The binder covers a patch of Mutator protein MutT4 built from strands, adjoining loops and part of a helix. This surface mixes aromatic and aliphatic side chains with acidic and other polar groups.

Target sequence: MIREGEERRVYILGYIEELRKVVGTRPLILVGSAIIILNDNQEVLLQYRSDTYDWGVPGGAMELGETTEETARRELFEETGLNAKIMQFIGVLSGKEVYFQYPNGDEIFNVIHLYQGHHVSGELRLDHEGLQLQYFPVDKLPNLNKTTEKILQKFLYALTE

The starting binder is a nanobody (VHH) of 122 residues: QVQLVESGGGLVQAGGSLRLSCAASGRTFSRYNFGWFRQAPGKERDIVAAIQWDEVNKYYADSVKGRFTISRDNAKNTVYLQMNSLKPEDTAVYYCNAVLPSADPRESIRSWGQGTQVTVSS

Folding the sequences together gives this model.
């Protein structure tokens, strides 16, 4: 059956799911993108996720054939309904600080390409993977997942350089 | 996959308390994240509270903060929602949800209970 809203994917499993069927829970290096969106009050957009039940920035894993910027734009739109005319590249997070073991046993080392979106358009809407979207002042952040903590640390550091 | 059965709903006067239970089957209970959702007539299903598998993070909707408490007992394979200071606005069918997260969110395993009715009379 064709799933509407899944960007024209039909009956095919995602890249990670197909790979996991072959390798099981063994550690993988997974490439993805994360996106910082600030409103006019310099508040950061966060999503409360329906899978991990934590707050994080929009983002996700690269699909086959995408650039990291294409991944950022796709994930931003899918998760938030927003588009950004400019995706400013901030940097990459990798290594042990972006290791994660999922409760199902899957282990990953992320390579996260961090972008800030500018000239944002569209209206906020949730997808299947989010339960809430909200802007937070950077001095009043909710409890974040560990990866988003590192992402925001890198972003804020880049602002002072 | 996990099967979920909610219980503990019923009719209660405003200001009263109820404790909902969500009994889960399966040996992987301790790996699941759990949430309580509610759906009032004519409204969409909304998250009420959530608890991660490792209990580090809990979430409460603004409308229930300070009144509701989510907890889990891994030895009993049960998640609880303690609801205090109930208001007529809390009237809804309450659903338990279980999620086993995956690196690809589309592959997360999700299960829903059948729901339990909570009715708060004024």
């Amino acid at each position: 059956m064709i799933r509407e809203g899944e960007e024209r994917r039909v009956y095919i499993l995602g890249y990670i799911e197909e790979l996991r069927k072959v390798v099981g829970t063994r550690p993988l290096i997974l490439v993805g993108s994360a996106i910082i969106i600030l409103n006019d009050n310099q508040e950061v957009l966060l999503q409360y996720r329906s899978d991990t039940y934590d707050w994080g920035v929009p983002g996700g894993a690269m699909e086959l054939g995408e650039t990291t910027e294409e991944t950022a734009r796709r994930e931003l739109f899918e998760e938030t309904g927003l588009n950004a005319k400019i995706m400013q590249f901030i940097g990459v997070l990798s290594g042990k600080e972006v290791y994660f073991q999922y409760p199902n046993g899957d282990e990953i080392f992320n390579v996260i390409h961090l972008y800030q979106g500018h000239h944002v358009s569209g209206e906020l809407r949730l997808d299947h993977e989010g339960l809430q979207l909200q802007y937070f002042p950077v001095d009043k952040l909710p409890n974040l997942n560990k990866t988003t903590e590192k992402i925001l640390q890198k972003f804020l550091y880049a602002l002072t350089e | 996959q996990v099967q979920l059965v909610e219980s503990g709903g019923g009719l209660v006067q405003a200001g009263g308390s109820l404790r909902l239970s969500c009994a889960a089957s399966g040996r992987t209970f301790s790996r699941y994240n759990f949430g309580w959702f509610r759906q009032a007539p004519g409204k969409e299903r909304d998250i009420v509270a959530a608890i991660q598998w490792d209990e580090v993070n809990k979430y409460y909707a603004d409308s229930v903060k300070g009144r509701f408490t989510i907890s889990r007992d891994n030895a009993k394979n049960t998640v609880y929602l303690q609801m205090n200071s109930l208001k007529p606005e809390d009237t809804a069918v309450y659903y338990c949800n279980a999620v086993l997260p995956s690196a690809d969110p589309r592959e997360s395993i999700r299960s829903w209970g059948q729901g339990t009715q909570v009715t708060v009379s004024s």

Numbering runs sequentially along each chain, without an antibody scheme. Every structure and every change in binding described here is computed, not measured. Each step modifies the parent sequence, meaning the best design so far.

## Step 1: Position 106

Relative to the parent sequence, p.Arg106Leu in CDR3 is predicted to disfavor complex formation. The arginine only grazes target Gly14 and Glu63, and leucine only grazes Glu17. These contacts explain little, though a positive charge may help near acidic residues even at a distance. Arg106 stays.

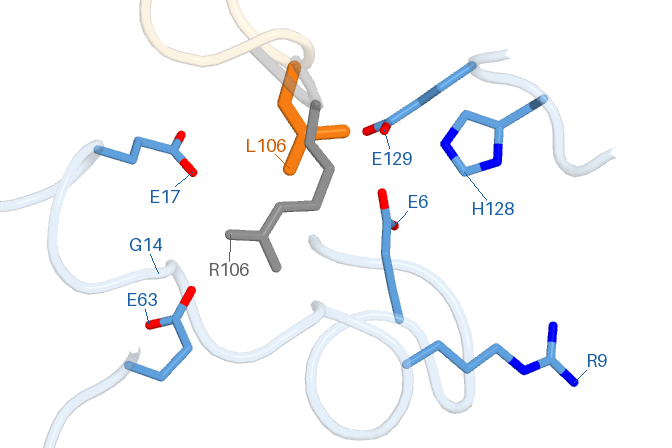
Binder p.Arg106Leu, with the old side chain gray, the new one orange, and target residues including Gly14, Glu17 and Glu63 blue. These views use one predicted model apiece and draw its polar contacts as dashes; a bond that most other predictions lack is treated as absent in the text.

## Step 2: Position 101

The predicted effect of p.Pro101Leu in CDR3 on binding is strongly negative. Proline rests against target Asp51, Thr52 and Pro103. Leucine also reaches Phe100 and Tyr102, but binder Asn33 loses its hydrogen bond to the target's Thr52 backbone, and packing against target Tyr53 shifts from binder Gln52 to Ile47. The larger side chain may displace its neighbors, and proline is retained.

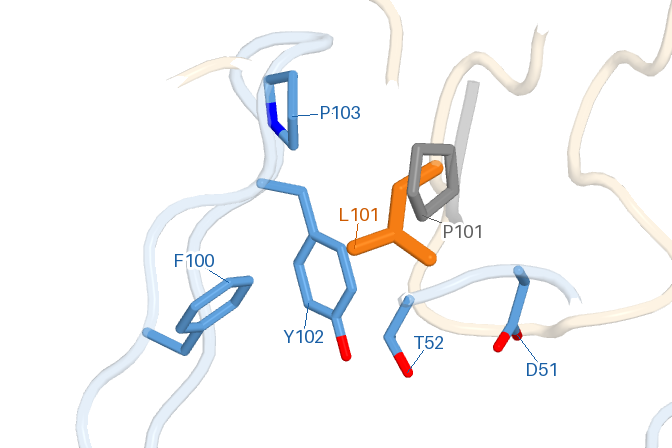
Binder p.Pro101Leu with target Asp51, Thr52, Phe100, Tyr102 and Pro103.

## Step 3: Position 103

Against the target, the p.Ala103Arg form is predicted to perform far worse than the parent sequence. This CDR3 alanine lies against target Tyr102. With arginine, no reliable arrangement of the complex emerges, so a poor fit for the long, charged side chain is only a guess. Alanine remains.

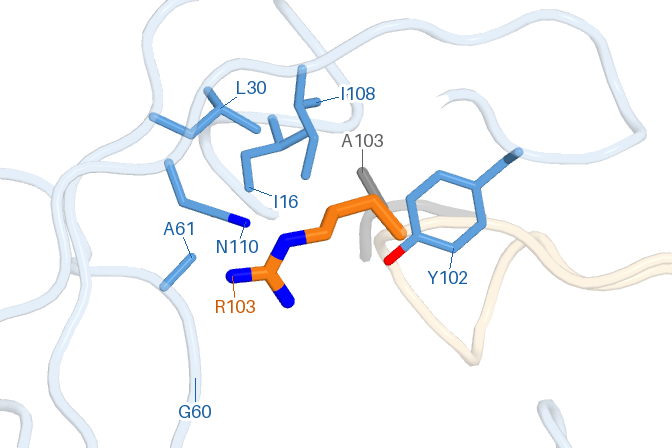
Binder p.Ala103Arg with target residues including Ile16, Tyr102 and Ile108.

## Step 4: Position 99

For the binder carrying p.Val99His in CDR3, modelled association is strongly disfavored. Valine nestles against target Asp51 and Tyr53. A larger, more polar ring may not suit that space, but the variant's placement is too uncertain to tell. The substitution is dropped.

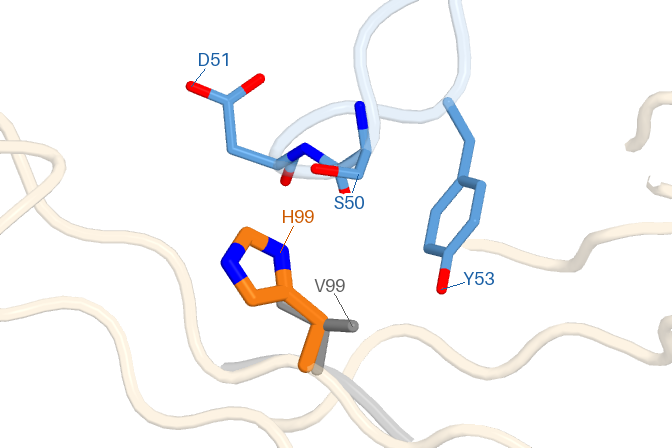
Binder p.Val99His with target Ser50, Asp51 and Tyr53.

## Step 5: Position 107

With p.Glu107Tyr in CDR3, the binder is expected to hold the target about as firmly as before. Glutamate sits against target Glu17, bringing like charges together. Tyrosine removes that pairing and touches both Leu13 and Glu17, while binder Ile47 gains contact with target Tyr53. Relieving an apparent repulsion brings no clear benefit here, so Glu107 stays.

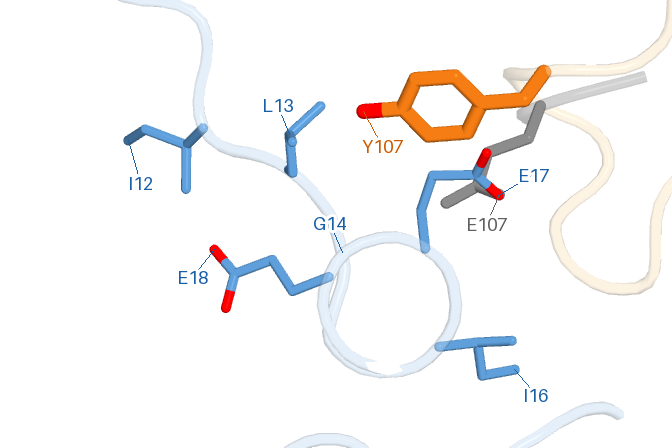
Binder p.Glu107Tyr with target residues including Leu13 and Glu17.

## Step 6: Position 110

Compared with the parent sequence, p.Arg110Glu in CDR3 is predicted to disfavor complex formation greatly. Arginine donates hydrogen bonds to the backbone and side chain of target Ser50. Glutamate makes no lasting contact, and binder Asp104 loses its packing against target Ile16. A carboxylate cannot replace those donors, which probably contributes to the loss. Arg110 is kept.

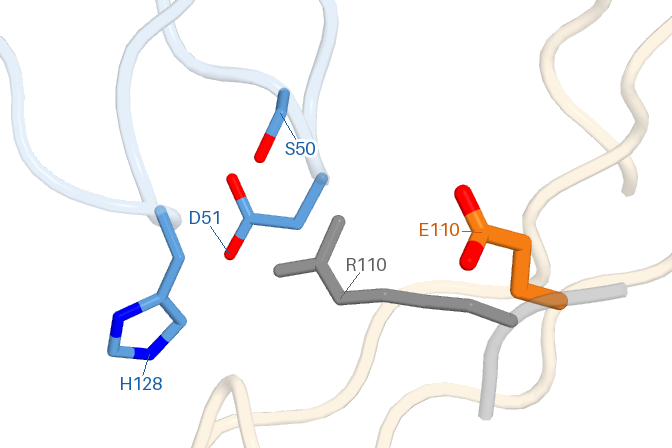
Binder p.Arg110Glu with target Ser50, Asp51 and His128.

## Step 7: Position 102

The computed effect of p.Ser102Ile in CDR3 on binding is negative. Both residues merely skim target Tyr102, Asn104 and Asp106, and binder Pro101 loses contact with target Thr52. The branched side chain may disturb the loop without adding useful packing. Serine stays.

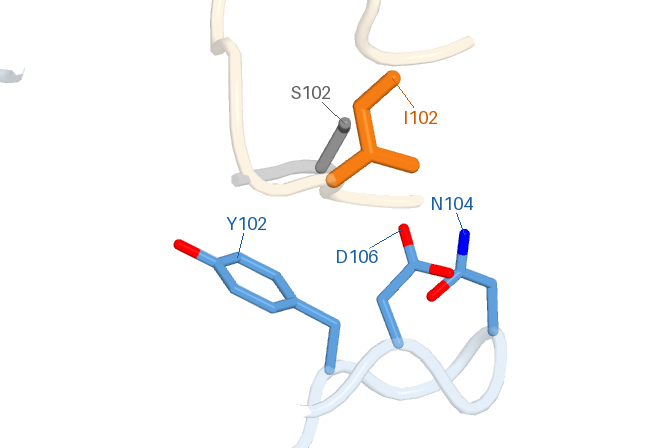
Binder p.Ser102Ile with target Tyr102, Asn104 and Asp106.

## Step 8: Position 33

The p.Asn33Gly form, altered in CDR1, is predicted to perform better than the parent sequence. Asparagine hydrogen-bonds to the backbone of target Asp51 and Thr52 and leans on Tyr53, whereas glycine hardly reaches Tyr53.

In exchange, binder Trp53 meets target Thr52, binder Ala103 meets target Asp106, and the backbones of binder Pro101 and target Asn104 form a hydrogen bond. Removing a side chain, even a well-connected one, may let neighboring loops settle more closely. Gly33 enters the parent sequence.

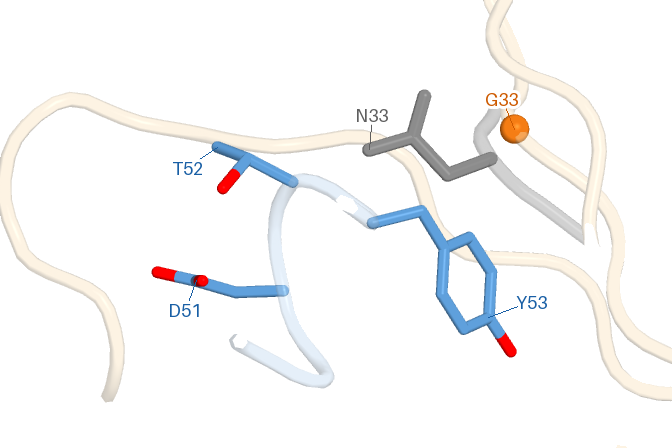
Binder p.Asn33Gly with target Asp51, Thr52 and Tyr53.

## Step 9: Position 100

For the binder carrying p.Leu100Val in CDR3, predicted association is less favorable than for the parent sequence. Leucine covers target Pro103 and Asn104, while valine just brushes Asn104. Nearby packing rearranges, and binder Pro101 and Ala103 lose their backbone hydrogen bonds to target Asn104 and Asp106, respectively. Leucine's reach seems to keep the loop seated, and it is retained.

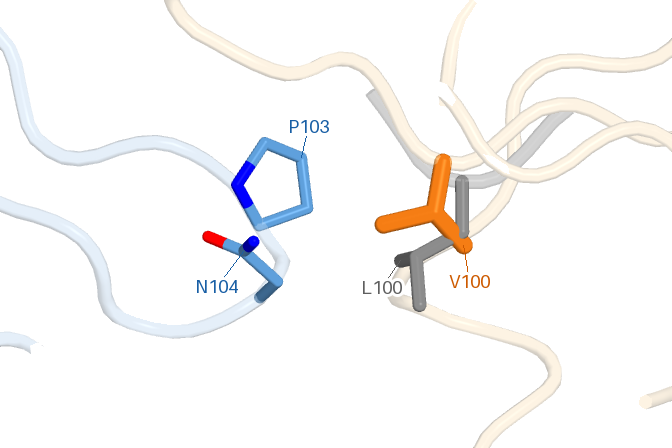
Binder p.Leu100Val with target Pro103 and Asn104.

## Step 10: Position 106

With p.Arg106Leu, now alongside Gly33, the binder is expected to hold the target less firmly. Arginine lies at the fringe of target Gly14, Glu17, Glu63 and Glu129, and leucine at the fringe of His128 and Glu129. The repeated result fits a diffuse attraction between arginine and the glutamates. Arg106 again stays.

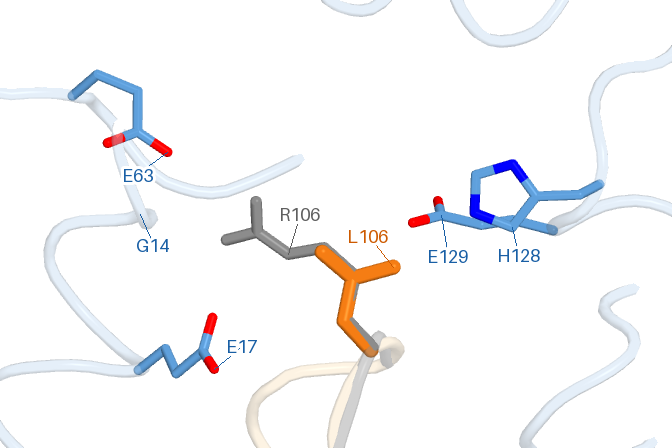
Binder p.Arg106Leu with target Gly14, Glu17, Glu63, His128 and Glu129.

## Step 11: Position 101

Relative to the parent sequence, p.Pro101Ser is predicted to favor complex formation. Serine gives up proline's packing against target Asp51 and Thr52 but hydrogen-bonds to the Asp51 backbone, keeping the Pro103 contact and the backbone bond to Asn104. Together with the leucine result, this suggests a tight site suited to a small polar group. Ser101 is carried forward.

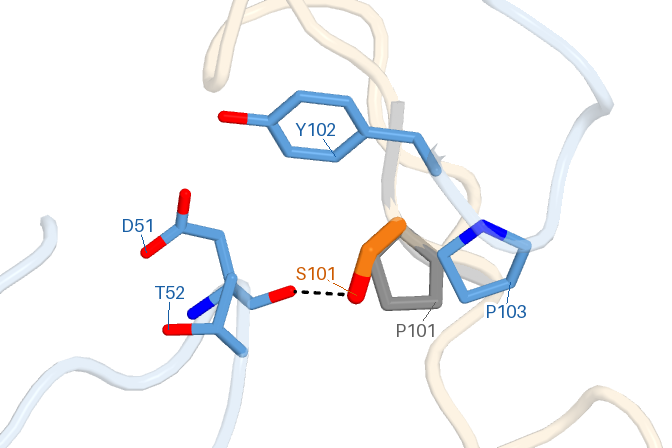
Binder p.Pro101Ser with target Asp51, Thr52, Tyr102 and Pro103.

## Step 12: Positions 102 and 103

The joint effect of p.Ser102His and p.Ala103Tyr on predicted binding is strongly negative. Histidine loosens serine's contact with target Asn104. Tyrosine spreads across target Ile16, Arg20, Tyr102 and Asp106, hydrogen-bonding to Arg20 and the Ile16 backbone, but lacks alanine's backbone bond to Asp106.

Binder Ser101 also loses its backbone bond to target Asn104, and binder Trp53 leaves target Thr52. Added bulk may unseat the loop, though neither substitution can be blamed alone. Both are dropped.

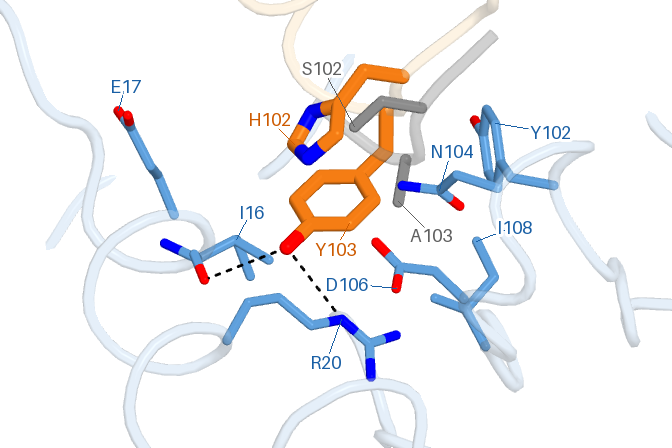
Binder p.Ser102His and p.Ala103Tyr with target residues including Ile16, Arg20, Asn104 and Asp106.

## Step 13: Positions 103 and 104

The form combining p.Ala103Ser and p.Asp104Ser in CDR3 is predicted to outperform the parent sequence. Ser103 preserves alanine's contacts and adds hydrogen bonds to target Arg20 and Asp106. Where binder Asp104 only grazes target Ile16 and Glu17, Ser104 hydrogen-bonds to Glu17. Packing is lost between binder Ile47 and target Tyr53, and between binder Arg110 and target Asp51.

Small hydroxyl groups plausibly suit this charged patch, and removing a negative charge near Glu17 may help, but the contributions cannot be separated. Both serines join the parent sequence.

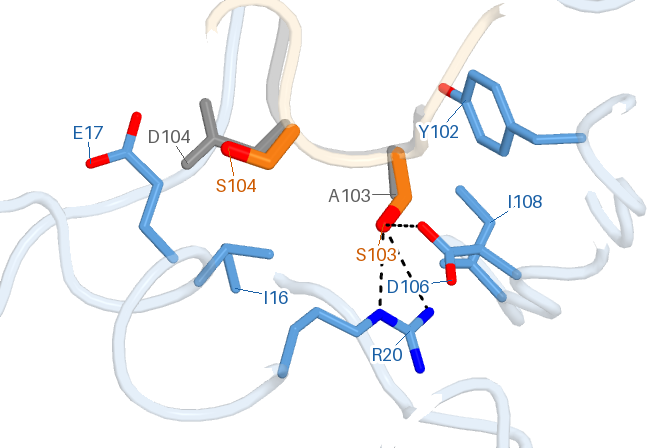
Binder p.Ala103Ser and p.Asp104Ser with target residues including Glu17, Arg20 and Asp106.

## Step 14: Position 35

For the binder carrying p.Gly35Ile in CDR1, computed association is heavily disfavored. Glycine scarcely meets target Tyr53, whereas isoleucine presses against Ser50 and Tyr53, and the backbones of binder Gly33 and Phe34 gain hydrogen bonds to that tyrosine. However, binder Phe37 and Ala50 lose packing against target Tyr53 and Tyr48, respectively, and binder Gln52 loses its bond to target Asp54. Filling this space appears to disrupt the surrounding fit, so glycine stays.

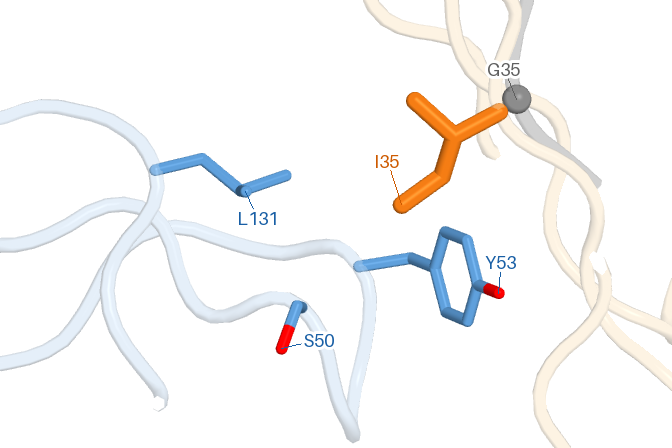
Binder p.Gly35Ile with target Ser50, Tyr53 and Leu131.

## Step 15: Position 58

With p.Lys58Arg in CDR2, the binder's predicted hold on the target is about unchanged. Lysine makes glancing contact with target Asn143, and arginine finds no stable partner, as might be expected of a peripheral position. Lys58 is retained.

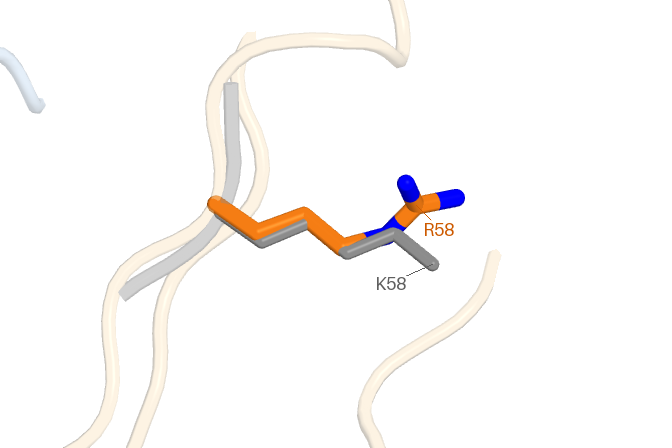
Binder p.Lys58Arg, with no target residue near enough to be drawn.

## Step 16: Positions 53 and 101

Relative to the parent sequence, p.Trp53Gln in CDR2 with p.Ser101Lys in CDR3 is predicted to disfavor complex formation sharply. Tryptophan lies against target Thr52 and Pro103, while glutamine only skims Pro103. Lysine contacts target Thr52, Tyr102 and Pro103 and keeps the backbone bond to Asn104, but forfeits serine's bond to Asp51. Binder Gln52 gains a bond to the target's Tyr53 backbone. Lost aromatic packing, crowding at position 101, or both could be responsible. Neither substitution is kept.

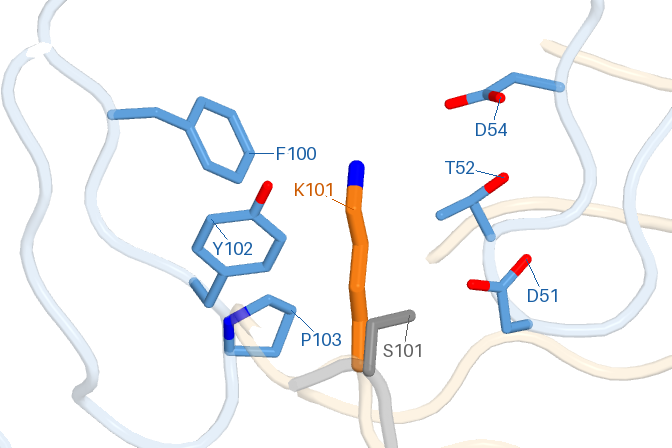
Binder p.Trp53Gln and p.Ser101Lys with target residues including Asp51, Thr52, Tyr102 and Pro103.

## The resulting design

The best design carries p.Asn33Gly, p.Pro101Ser, p.Ala103Ser and p.Asp104Ser. It is predicted to perform far better than the starting nanobody, and its interface is modelled with confidence.

Final sequence: QVQLVESGGGLVQAGGSLRLSCAASGRTFSRYGFGWFRQAPGKERDIVAAIQWDEVNKYYADSVKGRFTISRDNAKNTVYLQMNSLKPEDTAVYYCNAVLSSSSPRESIRSWGQGTQVTVSS

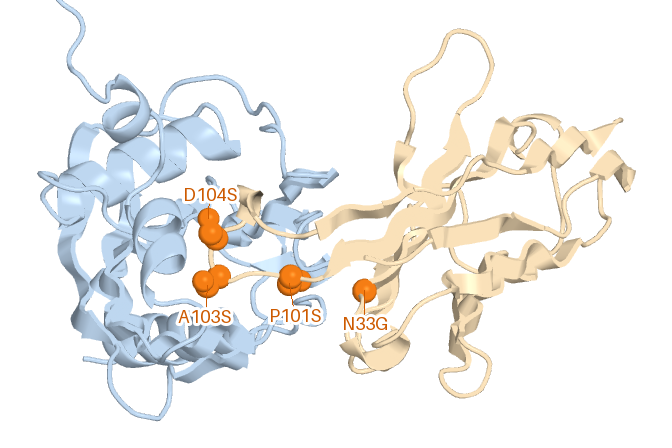
The whole final complex, with the target pale blue, the binder pale orange, and side chains that differ from the start as orange spheres.

## What the predictions favor

The favored interface rests on aromatic and aliphatic packing. Binder Phe37, Ile47, Ala50 and Tyr59 cover the target patch around Tyr48, Tyr53 and Leu131, supported by hydrogen bonds from binder Gln52 and Asn97. A compact Val99 meets target Tyr53, while binder Trp53 and Leu100 lie against target Pro103.

Around that base, the predictions favor small residues: glycine at binder positions 33 and 35, and serine from 101 through 104, where the loop hydrogen-bonds to target Glu17, Arg20, Asp51, Asn104 and Asp106. They also prefer arginine over leucine at binder position 106 and over glutamate at 110.

They argue against shortening binder Leu100 and against adding bulk at positions 35, 99 and 101 through 103. On this surface, a larger side chain can gain contacts of its own while costing its neighbors their hydrogen bonds.